# Side-chain requirements of a minibinder against a DsrE family protein

The target was a DsrE family protein. Its binding site comprised two helical stretches rich in alanine, together with the adjoining loops.

Target sequence: MPGKFVVSISCAKDDTDKATVGFVIANAAVASDKDTVVFLSTEGVRLSQAGYADDIHEEGFAPLKELMSNFAAAGGVIYVCSPCFKKRSLDEDNLVAGAKIVGGAKLVEFMGEGAPSISY

Starting sequence of the 94-residue minibinder: SNGVRRLARELEAAAGSSERMADAVSRFFRRLGFDVLADAMRNLITRIRSGADLEEFRQAMLDMLYAMPPDASRDEILERHRRVYRRFFLRFNQ

Backbone model:
């Protein structure tokens, strides 16, 4: 059974540096064969919207759109905080690949199986 | 399973050609409706700069395809390809 890993990302265009590095780490985790969840909360839930990250390109890193698509292609899963999503009136019909809108119980269930985590 | 055998034949014939490999792999996943992996595989393959690395990737794909159970589900086909993708994508996707 592969180990589990969580990358929590609470920012989007309010801190594109942290959002980008969060996905760099998430990609390292899936490349290491970890069962990996990115948890998006607060402003971070905006990254769940297709098209939103298209213009985010931090100097010295790959474009965030590419990092996110590579993460999904590798089998990474994105958990999106449901109340954070609803509060921002986002479109559940416009989710990026691998994204699921979840309640906090789903994240706790995943982490309860012994998932180390890092937060951005 | 006919798609899996076809992909294996196309990869056998594509030795030395990243474009033919990328086309074959991308077409396979688009036919399965998995466009994200199709695009990701094309991007990966076209970024492989050395012939030795390209041959290593080609052989890893062929080994996986020849080991594929004849009754493998769609999910199993996708997961086996994801394992190959995960071996290589950070090496060539910067």
């Amino acid at each position: 059974m592969p180990g589990k890993f969580v990358v929590s990302i609470s920012c989007a265009k309010d801190d594109t540096d942290k959002a980008t590095v969060g996905f760099v780490i998430a990609n390292a985790a899936v490349a290491s064969d970890k069962d990996t969840v990115v948890f998006l909360s607060t402003e971070g839930v905006r990254l769940s919207q297709a098209g939103y990250a298209d213009d985010i390109h931090e100097e010295g890193f790959a474009p965030l759109k590419e990092l996110m698509s590579n993460f999904a292609a590798a089998g990474g899963v994105i958990y999106v905080c449901s109340p954070c999503f609803k509060k921002r009136s986002l479109d559940e019909d416009n989710l990026v690949a691998g994204a699921k809108i979840v309640g906090g119980a789903k994240l706790v269930e995943f982490m309860g199986e012994g998932a180390p985590s890092i937060s951005y | 399973s006919n798609g899996v055998r076809r992909l294996a034949r196309e990869l056998e014939a594509a030795a030395g050609s990243s474009e033919r490999m990328a086309d074959a792999v991308s077409r396979f996943f688009r036919r399965l409706g998995f466009d994200v992996l199709a695009d990701a595989m094309r991007n990966l393959i076209t970024r492989i700069r050395s012939g030795a690395d390209l041959e290593e990737f080609r052989q890893a794909m062929l080994d996986m395809l020849y080991a594929m159970p004849p009754d493998a589900s769609r999910d199993e086909i996708l997961e086996r390809h994801r394992r190959v993708y995960r071996r290589f994508f950070l090496r060539f996707n910067q």

All structures and outcomes described here were computed, and none was measured. In the starting model, binder helix 5 lay across target N27, V30, A31, D33, N70 and A73 to G75, while binder helix 3 reached target E66 and A73. Each step modified the best design so far, termed the current lead, and was compared with it.

## Helix 5 and the flanking helix 3

Step 1 made the change L90I, at a leucine that rested against target N27 and A31. Relative to the current lead, the variant was predicted to bind far worse. It could not be placed reliably on the target, so its contacts were unknown. Isoleucine branches closer to the backbone than leucine and may have fitted this helical position poorly.

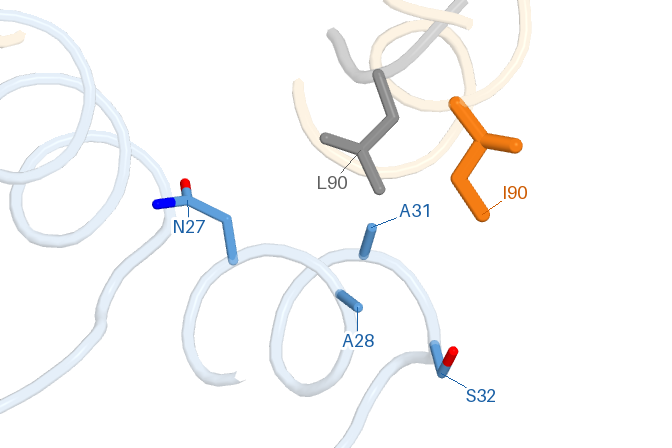
L90I beside target N27, A28, A31 and S32, with the old side chain in gray, the new one in orange and target residues in blue. Dashes in these pictures mark polar contacts in a single prediction; only those that persist from model to model count as bonds in the text.

Step 2 combined V36F and L90W. The valine had contacted target A73, and the leucine target N27 and A31. The computed verdict on binding was strongly unfavorable, and no dependable complex emerged. Either aromatic side chain might have been too large to sit against these alanines.

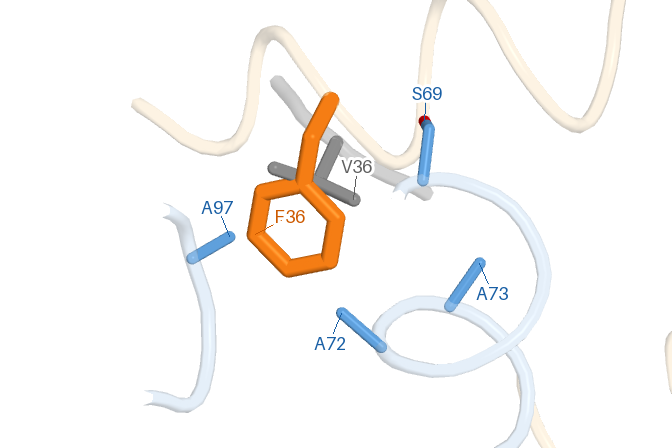
V36F with target S69, A72, A73 and A97.

Step 3 paired Y85F with R86A. The tyrosine had hydrogen-bonded to target N70 and lain against A73 and A74. The arginine had formed a salt bridge with target D33, a hydrogen bond to the A74 backbone and packing contacts with V30 and A74. With both replaced, the binder was expected to hold the target much more loosely, and its position became uncertain. Removal of the polar groups was a plausible cause, although the two losses could not be separated.

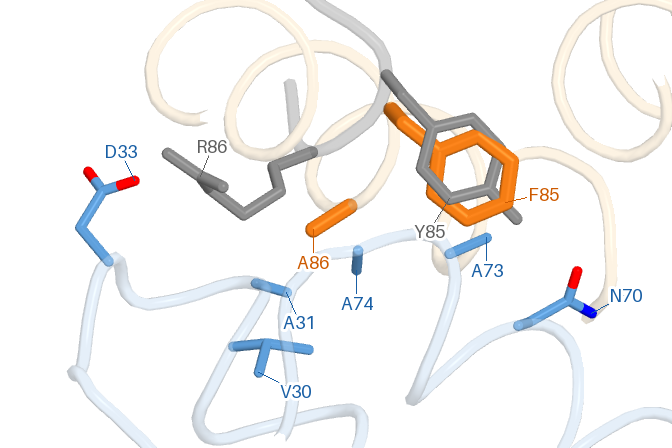
Y85F and R86A with target V30, A31, D33, N70, A73 and A74.

Step 4 introduced L37I where the leucine only grazed target A73. This variant was modelled as binding far more weakly than the current lead and had no reliable placement. So marginal a contact did not explain the loss; the binder's own helix packing may have suffered.

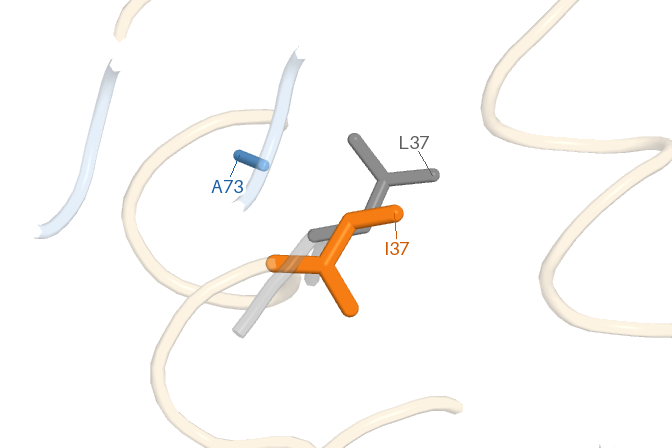
L37I with target A73.

## The polar contacts and their neighbours

Step 5 tested R86Y alone, replacing the arginine that engaged target D33, V30 and A74. Predicted binding was far worse than for the current lead, with no trustworthy arrangement of the partners. Tyrosine offers bulk and a hydrogen-bond donor but no positive charge, which suggested that the pairing with target D33 mattered.

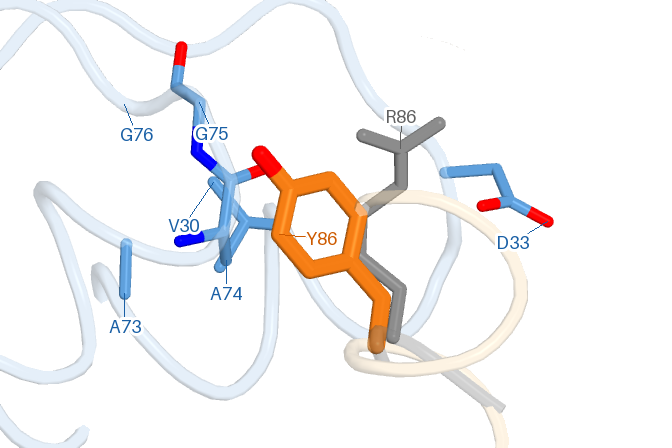
R86Y, superposed on the earlier design's pose, with target V30, D33, A73, A74, G75 and G76.

Step 6 applied Y85M and R86K to the residues that bonded to target N70 and D33, respectively. The prediction for binding was again strongly unfavorable, and the binding mode was unresolved. Retaining a positive charge was therefore insufficient in this pair. Methionine lacks the tyrosine hydroxyl, and lysine may have been unable to span target D33 and the A74 backbone as arginine did.

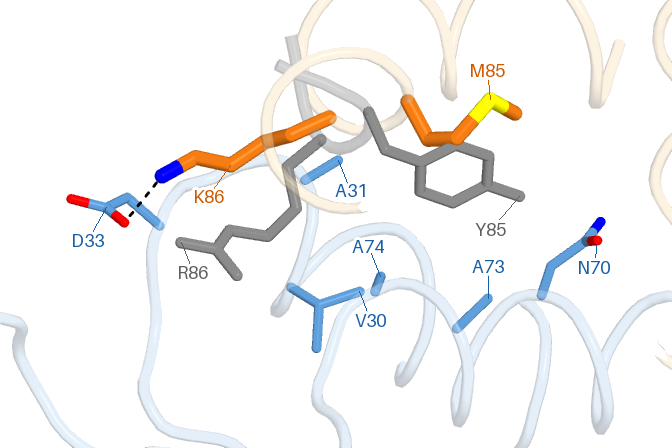
R86K and Y85M with target V30, A31, D33, N70, A73 and A74.

Step 7 joined R82F to N93Y. The arginine had hydrogen-bonded to the backbone of target A73 and contacted A74 and G75, whereas the asparagine merely brushed target E66 and N70. Once these changes were made, the modelled association was much looser and had no well-defined geometry. Phenylalanine cannot supply that hydrogen bond, but crowding by the new tyrosine was also possible.

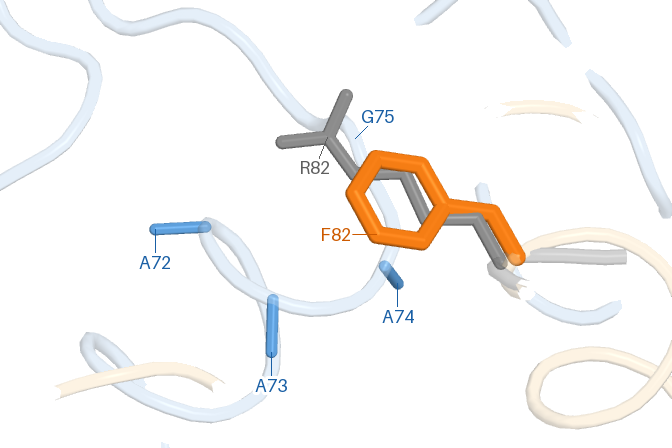
R82F, superposed on the earlier design's pose, with target A72, A73, A74 and G75.

Step 8 placed L37V and R47V in helix 3, at the leucine near target A73 and the arginine that formed a salt bridge with target E66. This binder was predicted to bind far more weakly and could not be positioned with confidence. Loss of the charge pair, or the poor helix propensity of two valines, could have been responsible.

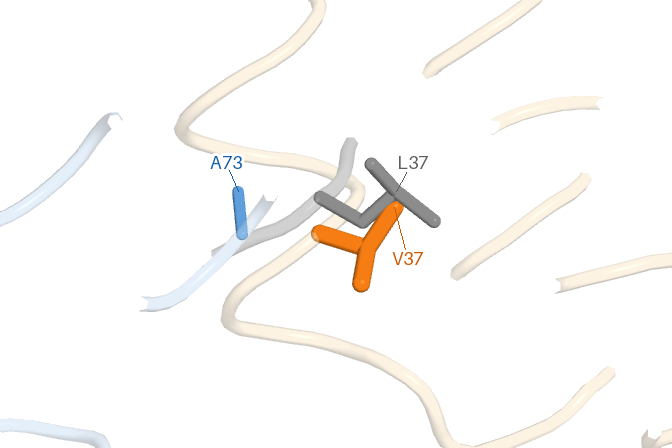
L37V with target A73.

## Packing around target V30, A31 and A74

Step 9 made the change F89M, at a phenylalanine that lay against target N27, V30, A31 and N70. Compared with the current lead, still the starting design, the variant was predicted to bind better, and it was carried forward. The methionine kept the contacts with target N27, V30 and A31 and exchanged N70 for A74, while binder R82 gained a hydrogen bond to the backbone of target A72. A flexible, unbranched side chain probably settled among these small residues more readily than a rigid ring.

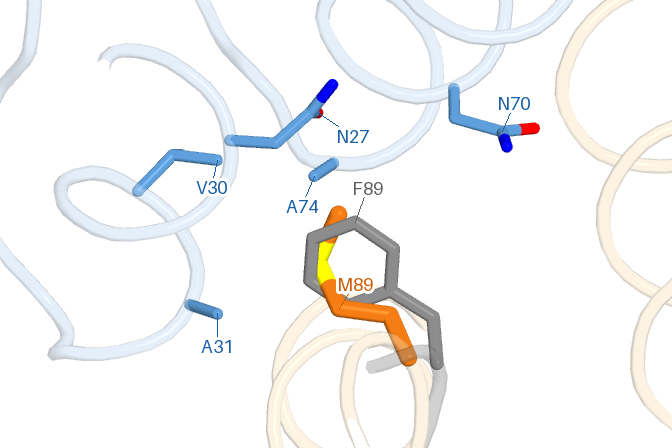
F89M with target N27, V30, A31, N70 and A74.

Step 10 combined R82Y and Y85S. The arginine had bonded to the backbone of target A72 and A73, and the tyrosine had bonded to target N70 while resting on A74. The computed effect on binding was highly unfavorable, leaving no credible complex. Serine was probably too short to stand in for tyrosine, and a ring at binder position 82 may again have fitted badly, but neither change was tested alone.

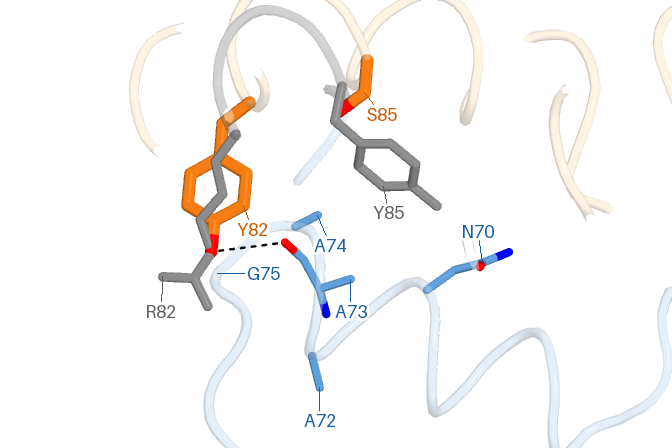
R82Y and Y85S with target N70, A72, A73, A74 and G75.

Step 11 paired L37F with M89I. The leucine now rested on target A73, and the methionine on target N27, V30, A31 and A74. With this pair in place, the binder was expected to attach much more loosely, and its orientation was uncertain. Isoleucine may have lacked the reach of methionine, or phenylalanine may have crowded target A73.

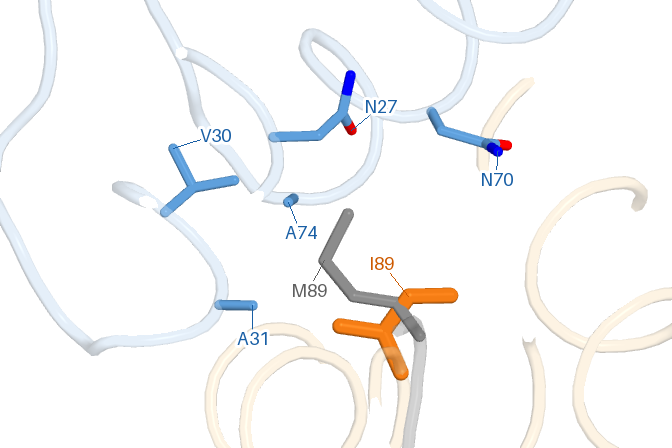
M89I with target N27, V30, A31, N70 and A74.

Step 12 introduced L90Y, where the leucine of the current lead contacted target A28 and A31. The variant was modelled as binding more weakly and was set aside. Tyrosine touched the same two alanines, so the contacts did not account for the decline. Together with L90I, the result suggested a preference for the shape of leucine.

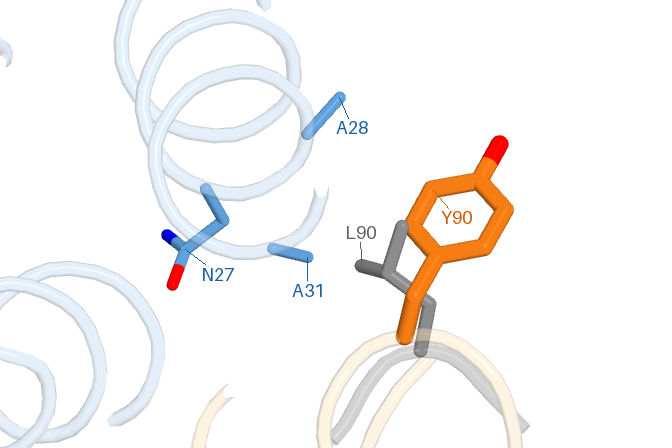
L90Y with target N27, A28 and A31.

## The rim near target N70

Step 13 shortened the binder's terminal side chain through Q94N; the glutamine had lain against target N70. Predicted binding was about equal to that of the current lead, which was retained. The asparagine only skimmed target N27, L67 and N70, implying that the original contact contributed little.

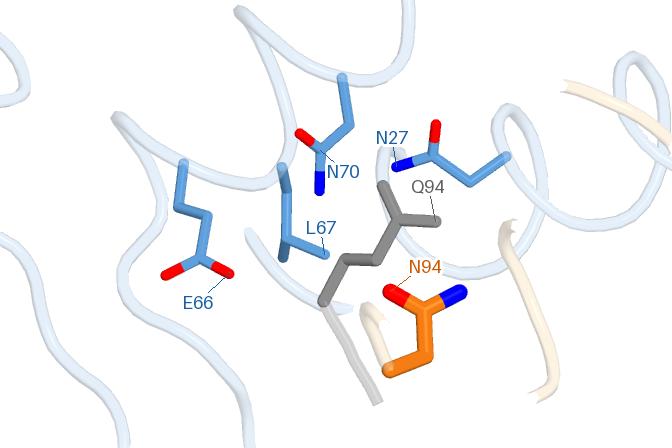
Q94N with target N27, E66, L67 and N70.

Step 14 combined A40R and Q94T. The alanine had lightly touched target N70 and A73, and the glutamine had rested on N70. The computed verdict was neutral, and neither change was kept. The arginine contacted target S69, N70 and A73, both it and binder N93 hydrogen-bonded to target N70, and the threonine only grazed that residue. New polar bonds at a rim may do little more than repay the cost of displacing water.

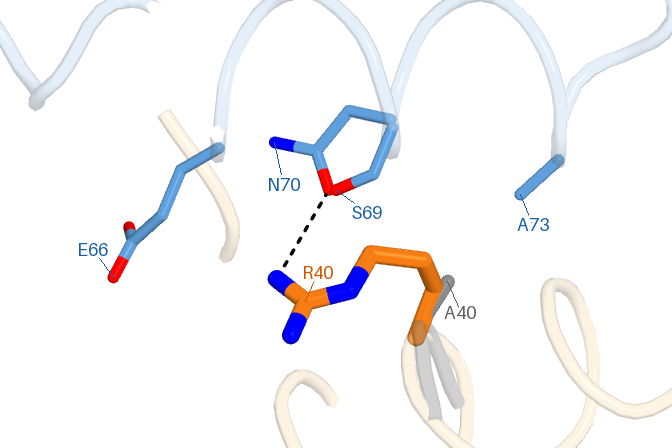
A40R with target E66, S69, N70 and A73.

Step 15 made the changes F29L, in helix 2, and N93L, in helix 5. Neither original residue had a persistent target contact in the current lead. With both adopted, the binder was predicted to hold the target more tightly, and it became the current lead. Binder L29 still made no stable contact, while L93 brushed target A62, E66 and N70. Binder V36 gained contact with target A72, and R82 lost its hydrogen bond to that residue. Leucine at position 93 might have steadied the helix end, but an internal effect of F29L could not be excluded.

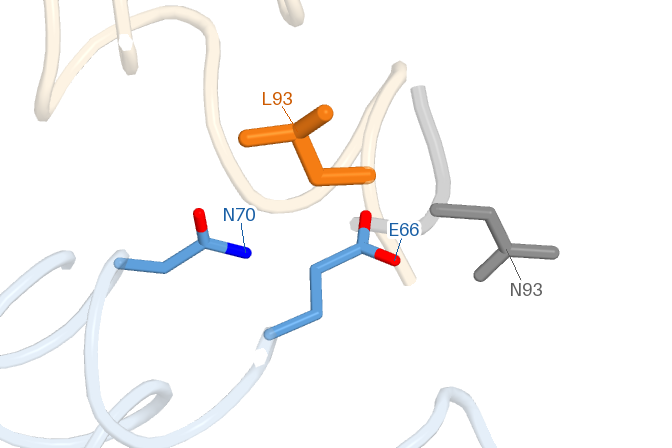
N93L with target E66 and N70.

## The contacts around target A73 and A74, and the binder scaffold

Step 16 tested R82Q, at the arginine that bonded to the backbone of target A73 and contacted A74 and G75. The variant was modelled as binding about as strongly as the current lead and was not retained. Glutamine preserved the hydrogen bond and the contact with target A74, though not G75. This position thus appeared not to need a charge when a hydrogen-bond donor remained.

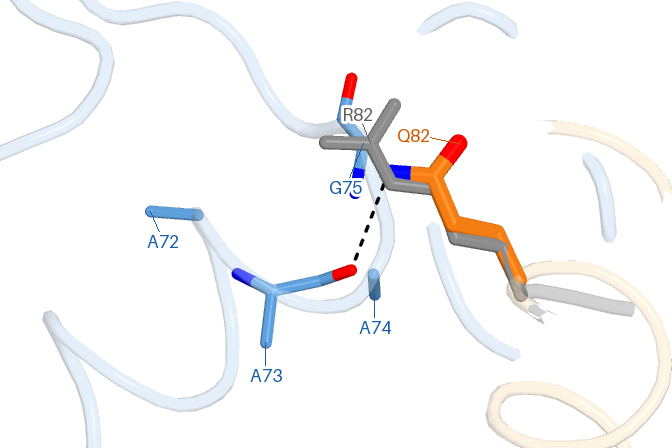
R82Q with target A72, A73, A74 and G75.

Step 17 introduced M21I in helix 2, where the methionine had no lasting contact with the target. Predicted binding was essentially unchanged, and the current lead stood. Isoleucine likewise made no stable contact, consistent with a tolerant position outside the interface.

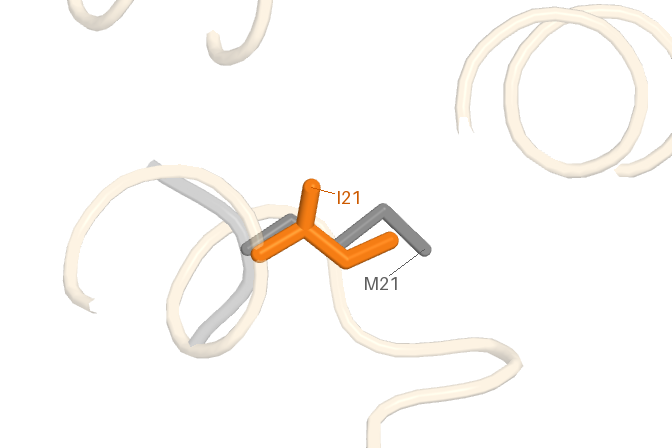
M21I, with no target residue near enough to be drawn.

Step 18 combined A40G with R82Q. The alanine had grazed target A73, and the arginine had bonded to that residue's backbone while contacting target A74 and G75. The computed verdict was favorable, and both changes were carried forward. Glutamine kept the hydrogen bond, and glycine remained in light contact with target A73. Binder V36 gained packing against target A97 and binder L93 against target N70, while binder L90 lost target A28. Since R82Q alone had been neutral, the gain pointed to A40G, by itself or jointly with the glutamine. Removing a methyl group may have let helix 3 settle closer.

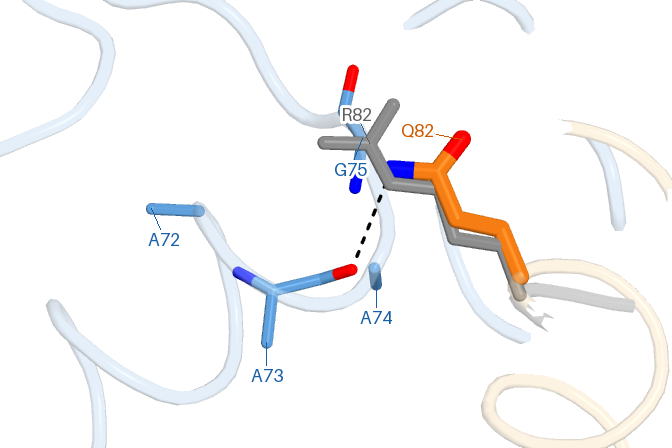
R82Q with target A72, A73, A74 and G75.

Step 19 paired R86E with L90V. The arginine had engaged target D33, V30 and A74, and the leucine target N27 and A31. So altered, the binder was expected to bind far more loosely, and no reliable complex was obtained. Glutamate probably repelled target D33, and the shorter, branched valine may have packed poorly.

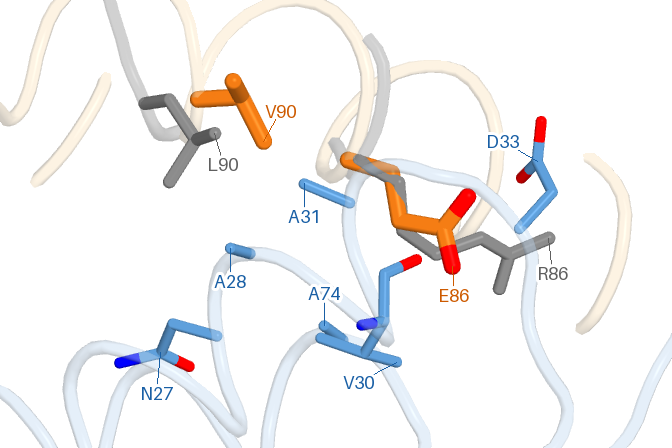
R86E and L90V, superposed on the earlier design's pose, with target N27, A28, V30, A31, D33 and A74.

## The interface as a whole

The best design arose in step 18 and carried F29L, A40G, R82Q, F89M and N93L. It was predicted to bind far better than the starting design, and its interface was modelled with confidence.

Final sequence: SNGVRRLARELEAAAGSSERMADAVSRFLRRLGFDVLADGMRNLITRIRSGADLEEFRQAMLDMLYAMPPDASRDEILERHQRVYRRFMLRFLQ

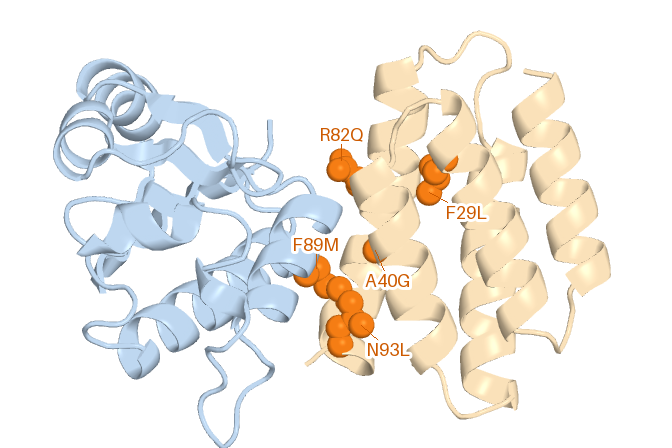
The final complex, with the target in pale blue, the binder in pale orange and side chains that differ from the start as orange spheres.

The predictions favored an interface carried by binder helix 5, with medium-sized nonpolar side chains beside well-placed polar ones. Methionine at 89 and leucine at 90 covered the surface around target N27 and A31. Arginine at 86 linked target D33 with the A74 backbone, tyrosine at 85 bonded to target N70, and glutamine or arginine at 82 bonded to the backbone of target A73. On the flank, binder V36 and L37 covered target A73, and binder R47 paired with target E66. Glycine at 40 and leucines at 29 and 93 were also favored, although each arrived with a second change.

The predictions argued against isoleucine at binder position 37, isoleucine or tyrosine at 90, and replacement of R86. Aromatic residues at 36 or 82, isoleucine at 89, and removal of binder R47 or Y85 also appeared best avoided, on the weaker evidence of paired changes. Additional hydrogen bonds to target N70 brought no predicted benefit.